The target is a bacterial PH domain-containing protein. Its binding site is a largely hydrophobic face of β-strands, rich in phenylalanine and bordered by loops and a helix.

Target sequence: MLNRVKGALFGTAAQMSEDDLAKYDRLFFEGEEVLAGFKVVRDSFLFTSRRLIIEDVQGVTGKKREYLSIPYSKISGFSVESSGHFDMDAELKIWVSGLTEPVSKKFDKNTDIYQIQAIIAANS

Starting sequence of the 85-residue helical minibinder: MKTREELEREFEEALRELERKIEGMSPEEREEYRRAIERLKRYARINIALVVEAMKNMLKAMENNSDPAIFIILVALVEAMSRSQ

Here is the predicted structure of the unmutated complex.
Amino acid sequence: MLNRVKGALFGTAAQMSEDDLAKYDRLFFEGEEVLAGFKVVRDSFLFTSRRLIIEDVQGVTGKKREYLSIPYSKISGFSVESSGHFDMDAELKIWVSGLTEPVSKKFDKNTDIYQIQAIIAANS
Amino acid sequence: MKTREELEREFEEALRELERKIEGMSPEEREEYRRAIERLKRYARINIALVVEAMKNMLKAMENNSDPAIFIILVALVEAMSRSQ
């Protein structure tokens, strides 16, 4: 998982290195540049010069992956919603023209430990 | 639809609130947040409405003691959307 010292702003996120990002080169158009990438638990957020790509890892085994491509011109807004008094988690919603529901991602300070242990157990 | 002047007032208020919230953090944490806030401020010339909206959502996340990962993702989103114009 994350083996380096985290700064205060990282929480469950790790910023991808240039080597990490190079693995996605086949996804990009000619002239498209990757500006930044972040791995949040199992999911990835790739910010390019043209669009946001969200890699959504699914299932207990983590073998299923979905890629959502969101051109910046299609993003109509975003919001953060808290999930409750004592959960200390939140949901980021990104509103996209043409979708009936927002793209939603949950951020839970405690999620990565439990998910990592479950993935290790399932694959042991 | 807000005027530029209204957005500038909201920007200044949100900035003051963000700086107030980081005041009690350790010097290292405070400096990390300050650098990220300075990144956002650069884009206020380009799209102040987007920056103000991001800062308001960051304040919501901080009030709920939410995962700081949201903060980094919002900063990256604002930067990417502003640079792609």
């Amino acid at each position: 998982m994350l083996n380096r010292v985290k700064g205060a702003l990282f929480g469950t996120a790790a910023q991808m290195s240039e080597d990490d990002l190079a693995k996605y080169d086949r996804l990009f158009f000619e002239g498209e540049e990757v500006l930044a990438g972040f791995k949040v638990v199992r999911d990835s957020f790739l910010f390019t010069s043209r669009r946001l790509i969200i890699e959504d890892v699914q299932g207990v085994t983590g073998k299923k992956r979905e890629y959502l491509s969101i051109p910046y011109s299609k993003i109509s807004g975003f919001s953060v919603e808290s999930s409750g008094h004592f959960d200390m988690d939140a949901e980021l919603k990104i509103w996209v023209s043409g979708l009936t529901e927002p793209v939603s991602k949950k951020f839970d300070k405690n999620t990565d430990i439990y998910q990592i242990q479950a993935i290790i157990a399932a694959n042991s | 639809m807000k005027t530029r002047e209204e957005l500038e007032r909201e920007f200044e208020e949100a900035l003051r609130e963000l700086e107030r919230k980081i005041e009690g953090m350790s010097p290292e944490e405070r400096e990390e947040y300050r650098r990220a806030i300075e990144r956002l401020k650069r884009y206020a010339r380009i799209n102040i409405a987007l920056v103000v909206e991001a800062m308001k959502n960051m304040l919501k996340a901080m009030e709920n003691n939410s995962d700081p990962a949201i903060f980094i993702i919002l900063v990256a989103l604002v930067e990417a959307m502003s640079r792609s114009q």

Helix 4 of the binder lies across target F38, F45, F47 and F107 and reaches Y72, while helix 3 runs beside the target strand carrying F78, S79 and V80. All structures and binding effects described here come from computation rather than measurement. Each design makes one replacement in the reference, meaning the best binder so far, and is compared with it.

## Design 1: K60A

K60A shortens a helix 3 lysine that only grazes target V80. Our calculations indicate that the replacement disfavors complex formation. Alanine makes no persistent contact, and although binder A69 now meets target T12, the result suggests that the long lysine side chain contributes more than its light contact implies.

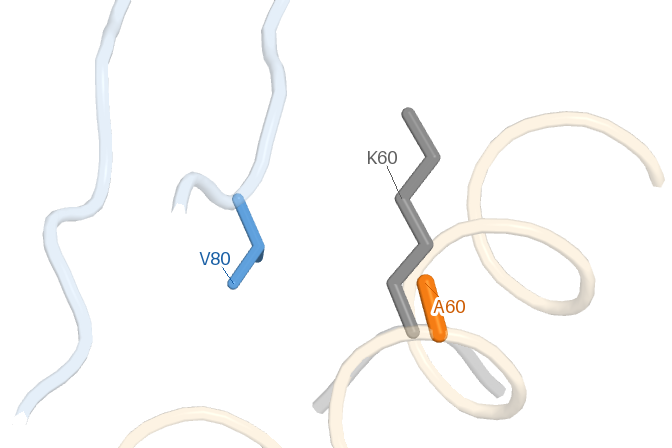
K60A beside target V80, with the old side chain in gray, the new one in orange and the target in blue. In every panel, a dashed line is a polar contact in that particular model; the text goes by what most predictions agree on, which may be fewer bonds.

## Design 2: L50E

L50E puts a carboxylate in place of a helix 3 leucine resting against target F78. The predicted interaction loses strength against the reference. Glutamate scarcely reaches the ring and is probably a poor cover for an aromatic surface. New hydrogen bonds from binder K60 and N64 do not compensate.

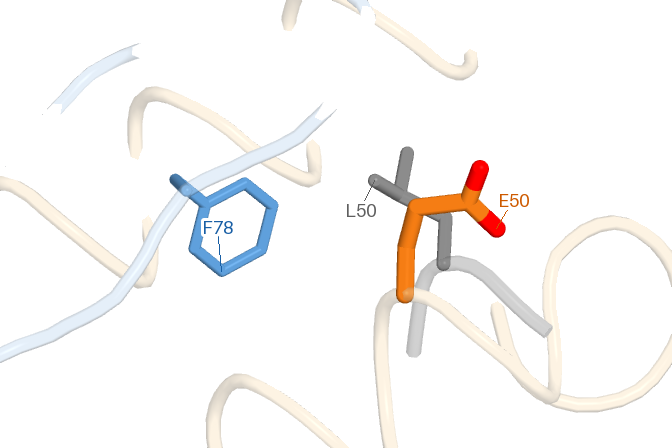
L50E shown with target F78.

## Design 3: A69L

A69L enlarges a helix 4 alanine lying against target A13 and F107. Modelled binding suffers greatly. Leucine contacts target A14, F38 and F107, but binder D67 loses its hydrogen bonds to target T12, and binder E53 leaves target F78. The added bulk seems to be accommodated at the expense of other interactions.

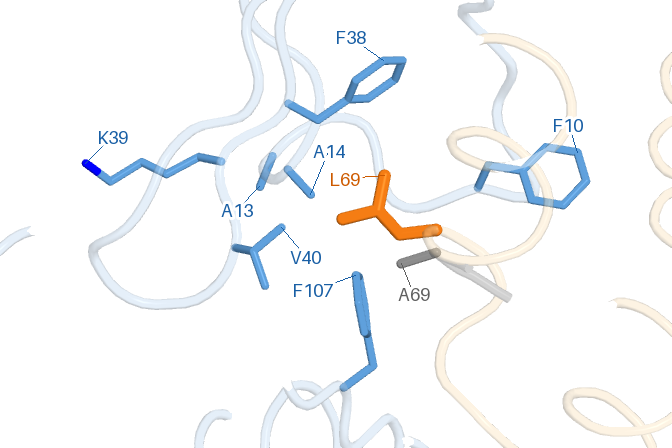
A69L among target A13, A14, F38 and F107.

## Design 4: E32H

E32H replaces a helix 2 glutamate that touches target L9. Per the model, recognition is probably left intact. Histidine meets target F10 instead, while binder N65 and D67 trade contacts with target K109 for backbone hydrogen bonds to its neighbors. These exchanges may cancel, and the starting design remains the reference.

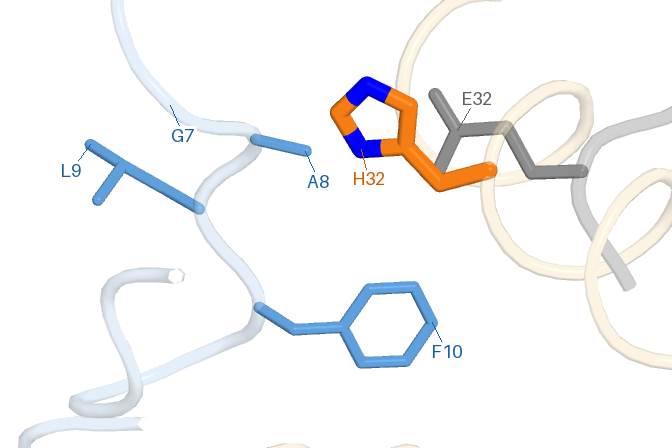
E32H near target G7, A8, L9 and F10.

## Design 5: L50V

L50V exchanges the leucine against target F78 for a shorter, β-branched residue. Predicted binding worsens. Valine still contacts F78, so the contacts alone do not explain the loss. Taken with L50E, the result suggests that leucine's reach or helix preference matters as well as its hydrophobicity.

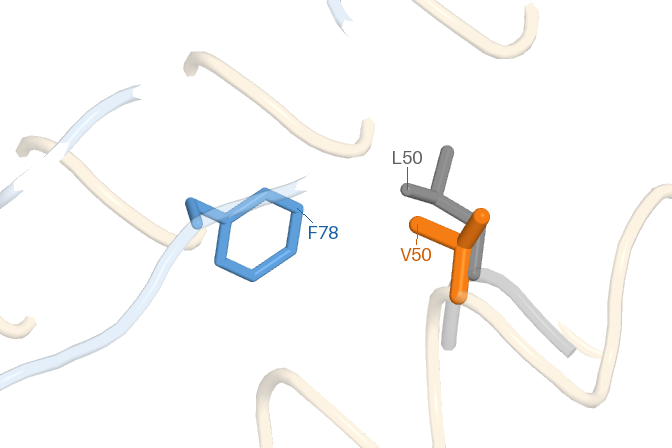
L50V beside target F78.

## Design 6: A69M

A69M places a long, flexible side chain where alanine meets target A13 and F107. Incorporating it is expected to reduce affinity. Methionine reaches target A14 and F38, the binder shifts, and hydrogen bonds to target K109 and T12 disappear. As with leucine, the likely difficulty is a lack of room.

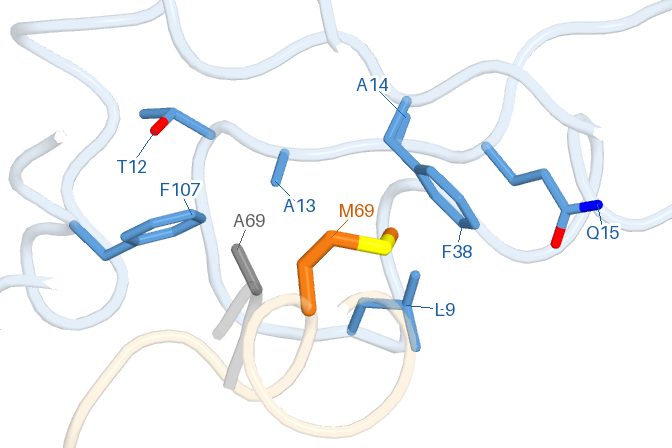
A69M with target T12, A13, A14, F38 and F107.

## Design 7: P68M

P68M replaces a proline near the start of helix 4, in contact with target G11. Our calculations indicate that it favors complex formation, and this design becomes the reference. Methionine itself only brushes target L9. However, binder A69 and I72 now reach target I113, and binder K60 settles against target V80, while hydrogen bonds to target K109 and the T12 backbone are lost. The benefit is probably indirect, with removal of the rigid proline letting the helix seat differently.

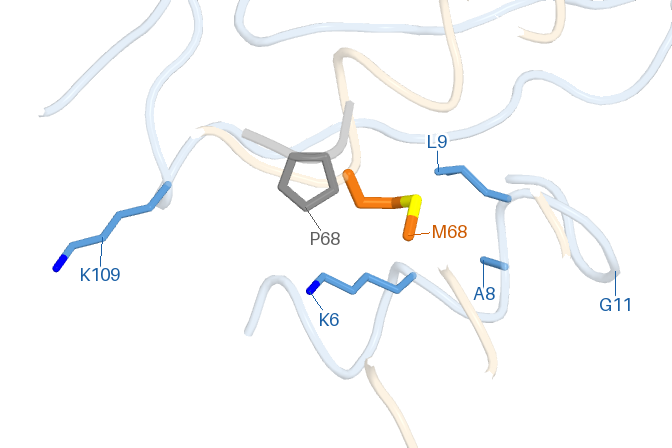
P68M near target K6, A8, L9, G11 and K109.

## Design 8: K60A with M68 present

K60A now removes a lysine that rests against target V80. The computed interaction loses strength against the new reference. Alanine makes only glancing contact with target V80 and S82, although binder I70 gains target A90. In both backgrounds, alanine appears too short to cover this edge of the site.

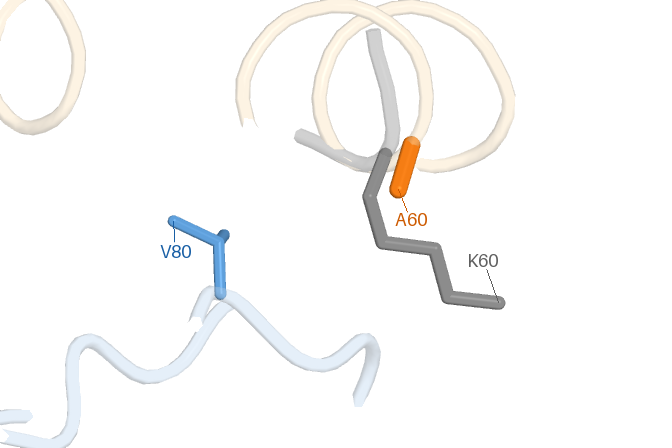
K60A shown next to target V80.

## Design 9: L77F

L77F introduces an aromatic ring where a helix 4 leucine meets target F47 and F78. Here predicted binding suffers severely. The variant cannot be placed reliably on the target, so its contacts are unknown. One plausible explanation is that the rigid ring does not fit the space leucine occupies.

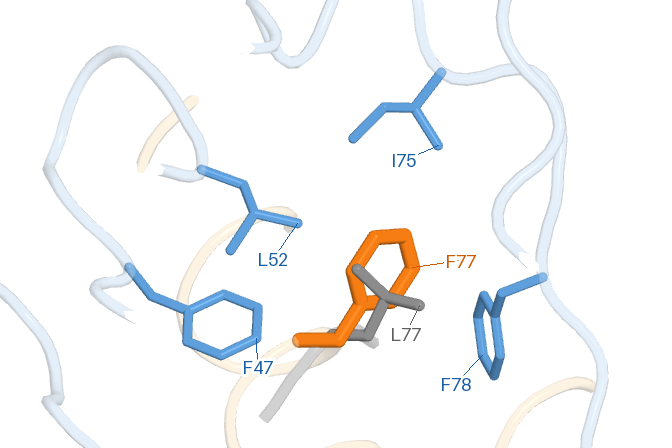
L77F with target F47, L52, I75 and F78.

## Design 10: N57Y

N57Y replaces a helix 3 asparagine that lies along target S79 and V80 and hydrogen-bonds to the backbone of F78 and V80. Per the model, recognition is probably impaired, and by a wide margin. Tyrosine touches the same stretch of strand but forms none of those bonds. An amide can both donate and accept hydrogen bonds along an exposed strand edge, a pairing that tyrosine apparently cannot reproduce.

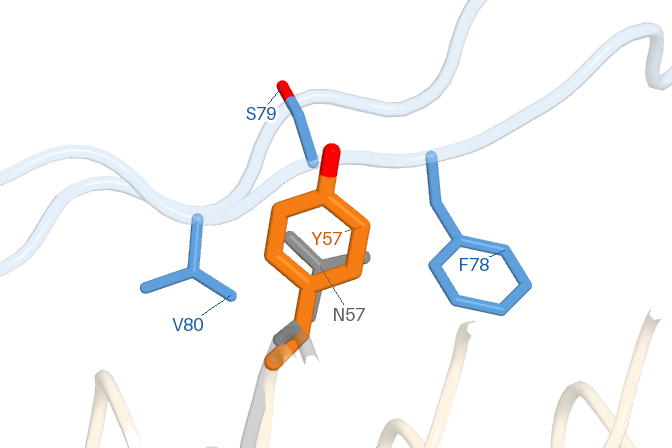
N57Y alongside target F78, S79 and V80.

## Design 11: N64F

N64F alters the loop between helices 3 and 4, where asparagine touches target S82. Predicted binding improves, and N64F joins P68M in the reference. The ring spreads over target V80, E81, S82, M88, D89 and A90. Binder A61 also reaches target V80, while binder N65 touches target K109 and forms a main-chain hydrogen bond with target M88. Phenylalanine probably fills a recess between strand and loop, steadying the binder's own loop in turn.

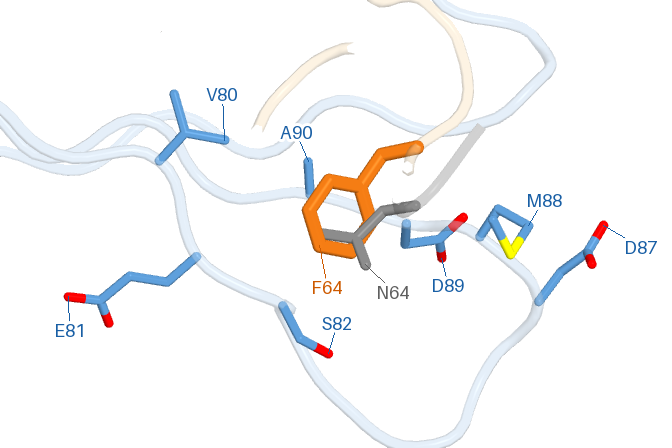
N64F among target V80, E81, S82, M88, D89 and A90.

## Design 12: S66E

S66E replaces a loop serine that hydrogen-bonds to the backbone of target D108 and T111. Incorporating it is predicted to reduce affinity. Glutamate finds no lasting partner, and helix 3 loses some contacts with target F78 and V80. A longer, charged side chain may be hard to accommodate where the two loops approach closely.

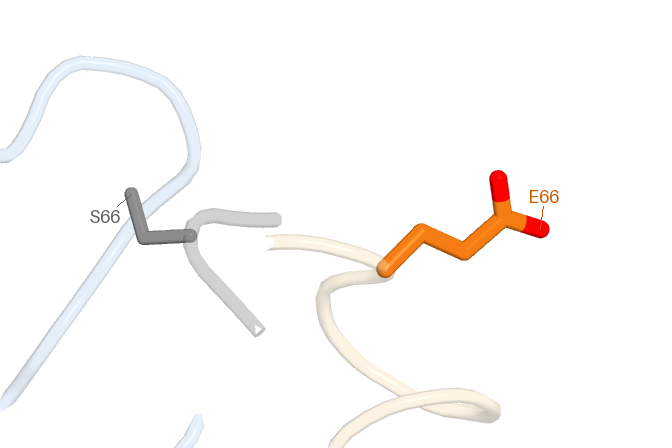
S66E with the old binder laid onto the new pose and no target residue near enough to be drawn.

## Design 13: I73M

I73M changes a helix 4 isoleucine surrounded by target F38, F45, L92 and I113. Our calculations indicate that it is roughly neutral toward complex formation, and it is not carried forward. Methionine keeps those partners and adds target F47, but binder E53 and N57 each lose an interaction with target F78. The pocket seems to tolerate a flexible hydrophobic residue of similar volume.

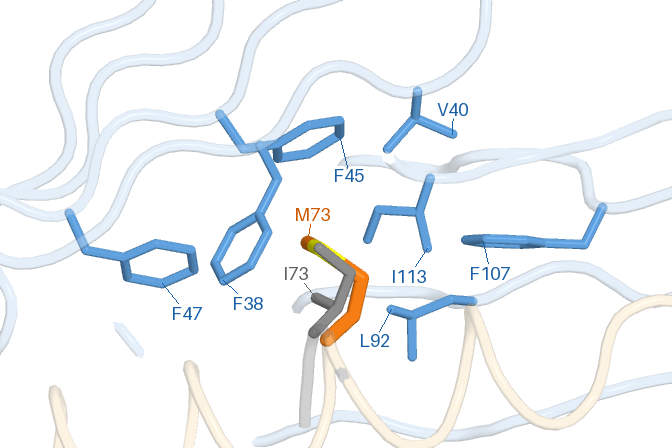
I73M amid target F38, F45, F47, L92 and I113.

## Design 14: L74F

L74F enlarges a helix 4 leucine in contact with target F78. The modelled interaction is far weaker than that of the reference. Phenylalanine reaches target V80 and L92 as well as F78, yet binder E53 and N57 lose their packing against F78, and E53 its hydrogen bond. The ring may wedge helix 3 away from the strand, costing more than its own contacts return.

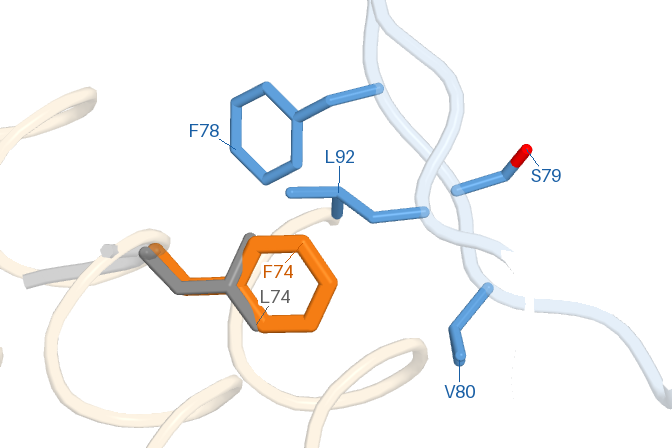
L74F beside target F78, S79, V80 and L92.

## Design 15: A76I

A76I adds branched bulk where a helix 4 alanine faces target F38 and F47. In this case, computed binding suffers. Isoleucine extends to target L9 and A36, but binder I72 parts from target I113, binder A80 from target F47, and binder S66 from target T111. Alanine probably allows the whole helix to lie closer to the sheet.

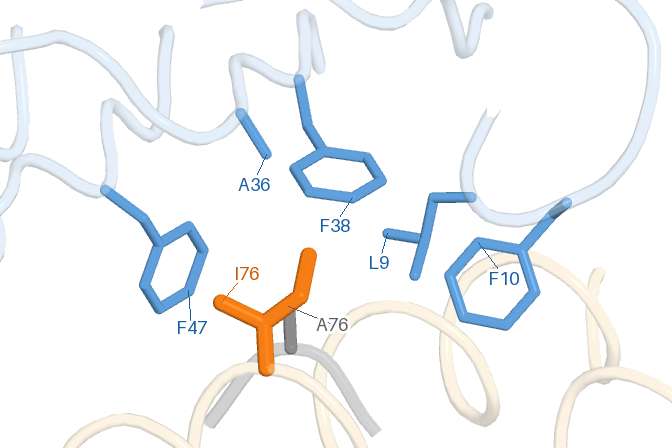
A76I with target L9, F10, A36, F38 and F47.

## Design 16: E32L

E32L replaces the helix 2 glutamate, which has no stable target contact in the current reference. Per the model, recognition is probably about the same, and glutamate is retained. Leucine only skims target F10. Together with E32H, this suggests a position too peripheral to have much influence.

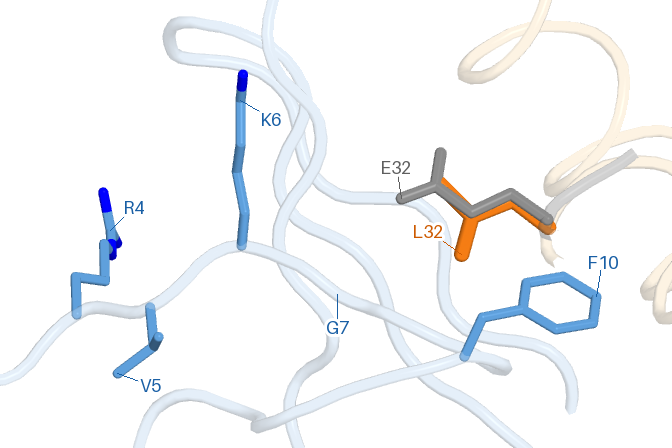
E32L near target R4, V5, K6, G7 and F10.

## Design 17: N65F

N65F replaces a loop asparagine that touches target M88, D108 and K109 and shares a main-chain hydrogen bond with M88. Predicted binding worsens sharply. No dependable bound arrangement emerges, so any explanation is tentative. The ring may crowd the target loops, or the binder's turn may need a backbone shape that asparagine adopts more readily.

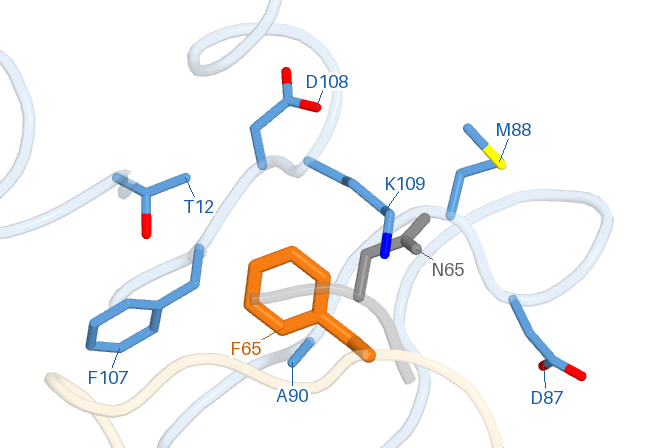
N65F with target M88, A90, F107, D108 and K109.

## Design 18: A80I

A80I enlarges an alanine late in helix 4, set against target F47 and Y72. Incorporating it is expected to reduce affinity substantially. Isoleucine keeps these partners and adds target L35, but binder R39 loses target L9 and binder S66 loses its bond to target T111. Such distant losses suggest that the extra volume levers the binder out of position.

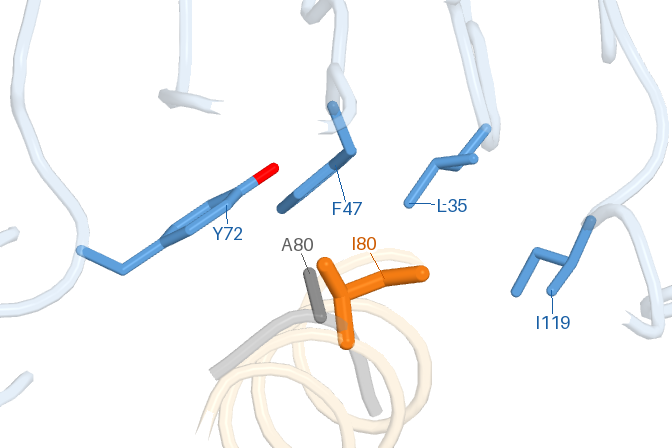
A80I among target L35, F47, Y72 and I119.

## Design 19: S66G

S66G removes the side chain of the serine bonded to the backbone of target D108 and T111. Our calculations indicate little effect on complex formation, and the reference stands. Glycine lacks those bonds and only grazes target F107 and D108, while binder L77 loses target F78. The serine's bonds thus appear dispensable, so the S66E penalty more likely reflects size or charge.

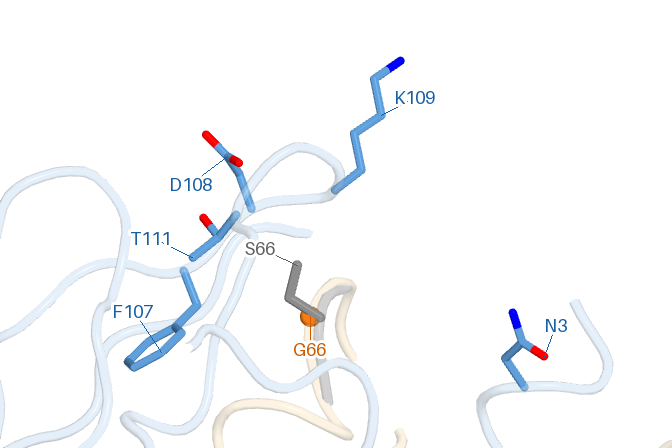
S66G near target F107, D108, K109 and T111.

## The resulting binder and the preferences of the site

The best design carries P68M and N64F. It is predicted to bind far better than the starting design, and its interface is modelled with confidence.

Final sequence: MKTREELEREFEEALRELERKIEGMSPEEREEYRRAIERLKRYARINIALVVEAMKNMLKAMEFNSDMAIFIILVALVEAMSRSQ

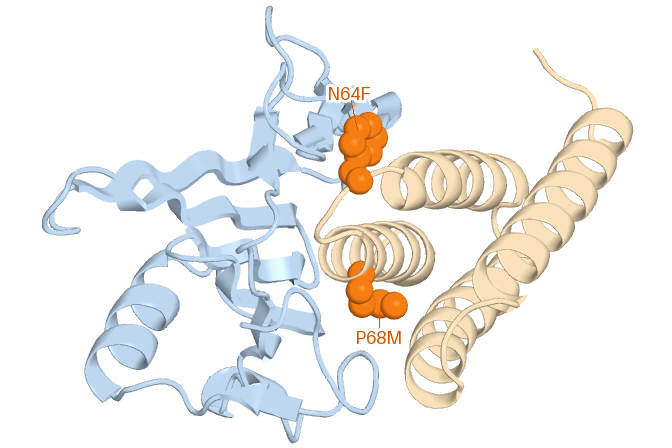
The final complex, with the target in pale blue, the binder in pale orange and the side chains introduced by P68M and N64F as orange spheres.

The predictions favor a hydrophobic helix lying close against the target's aromatic sheet. Binder I70, I72, I73, L74, L77 and M81 supply much of this surface, with methionine tolerated at 73 and leucine strongly preferred to phenylalanine at 74 and 77. Between them, positions 69, 76 and 80 do best as alanine. Every larger residue tried there reaches new target residues yet lowers predicted binding.

On binder helix 3, the predictions favor leucine at 50 against target F78, the asparagine amide at 57 for the strand backbone, and lysine over alanine at 60. In the binder loop that follows, they favor phenylalanine at 64, asparagine at 65 and a small, uncharged residue at 66, with methionine preferred to proline at 68 as helix 4 begins. Binder position 32 appears indifferent to the replacements tried. The changes to avoid are glutamate at 50 or 66, shorter side chains at 50 or 60, aromatic rings at 57, 65, 74 or 77, and added bulk at the alanines that face the target.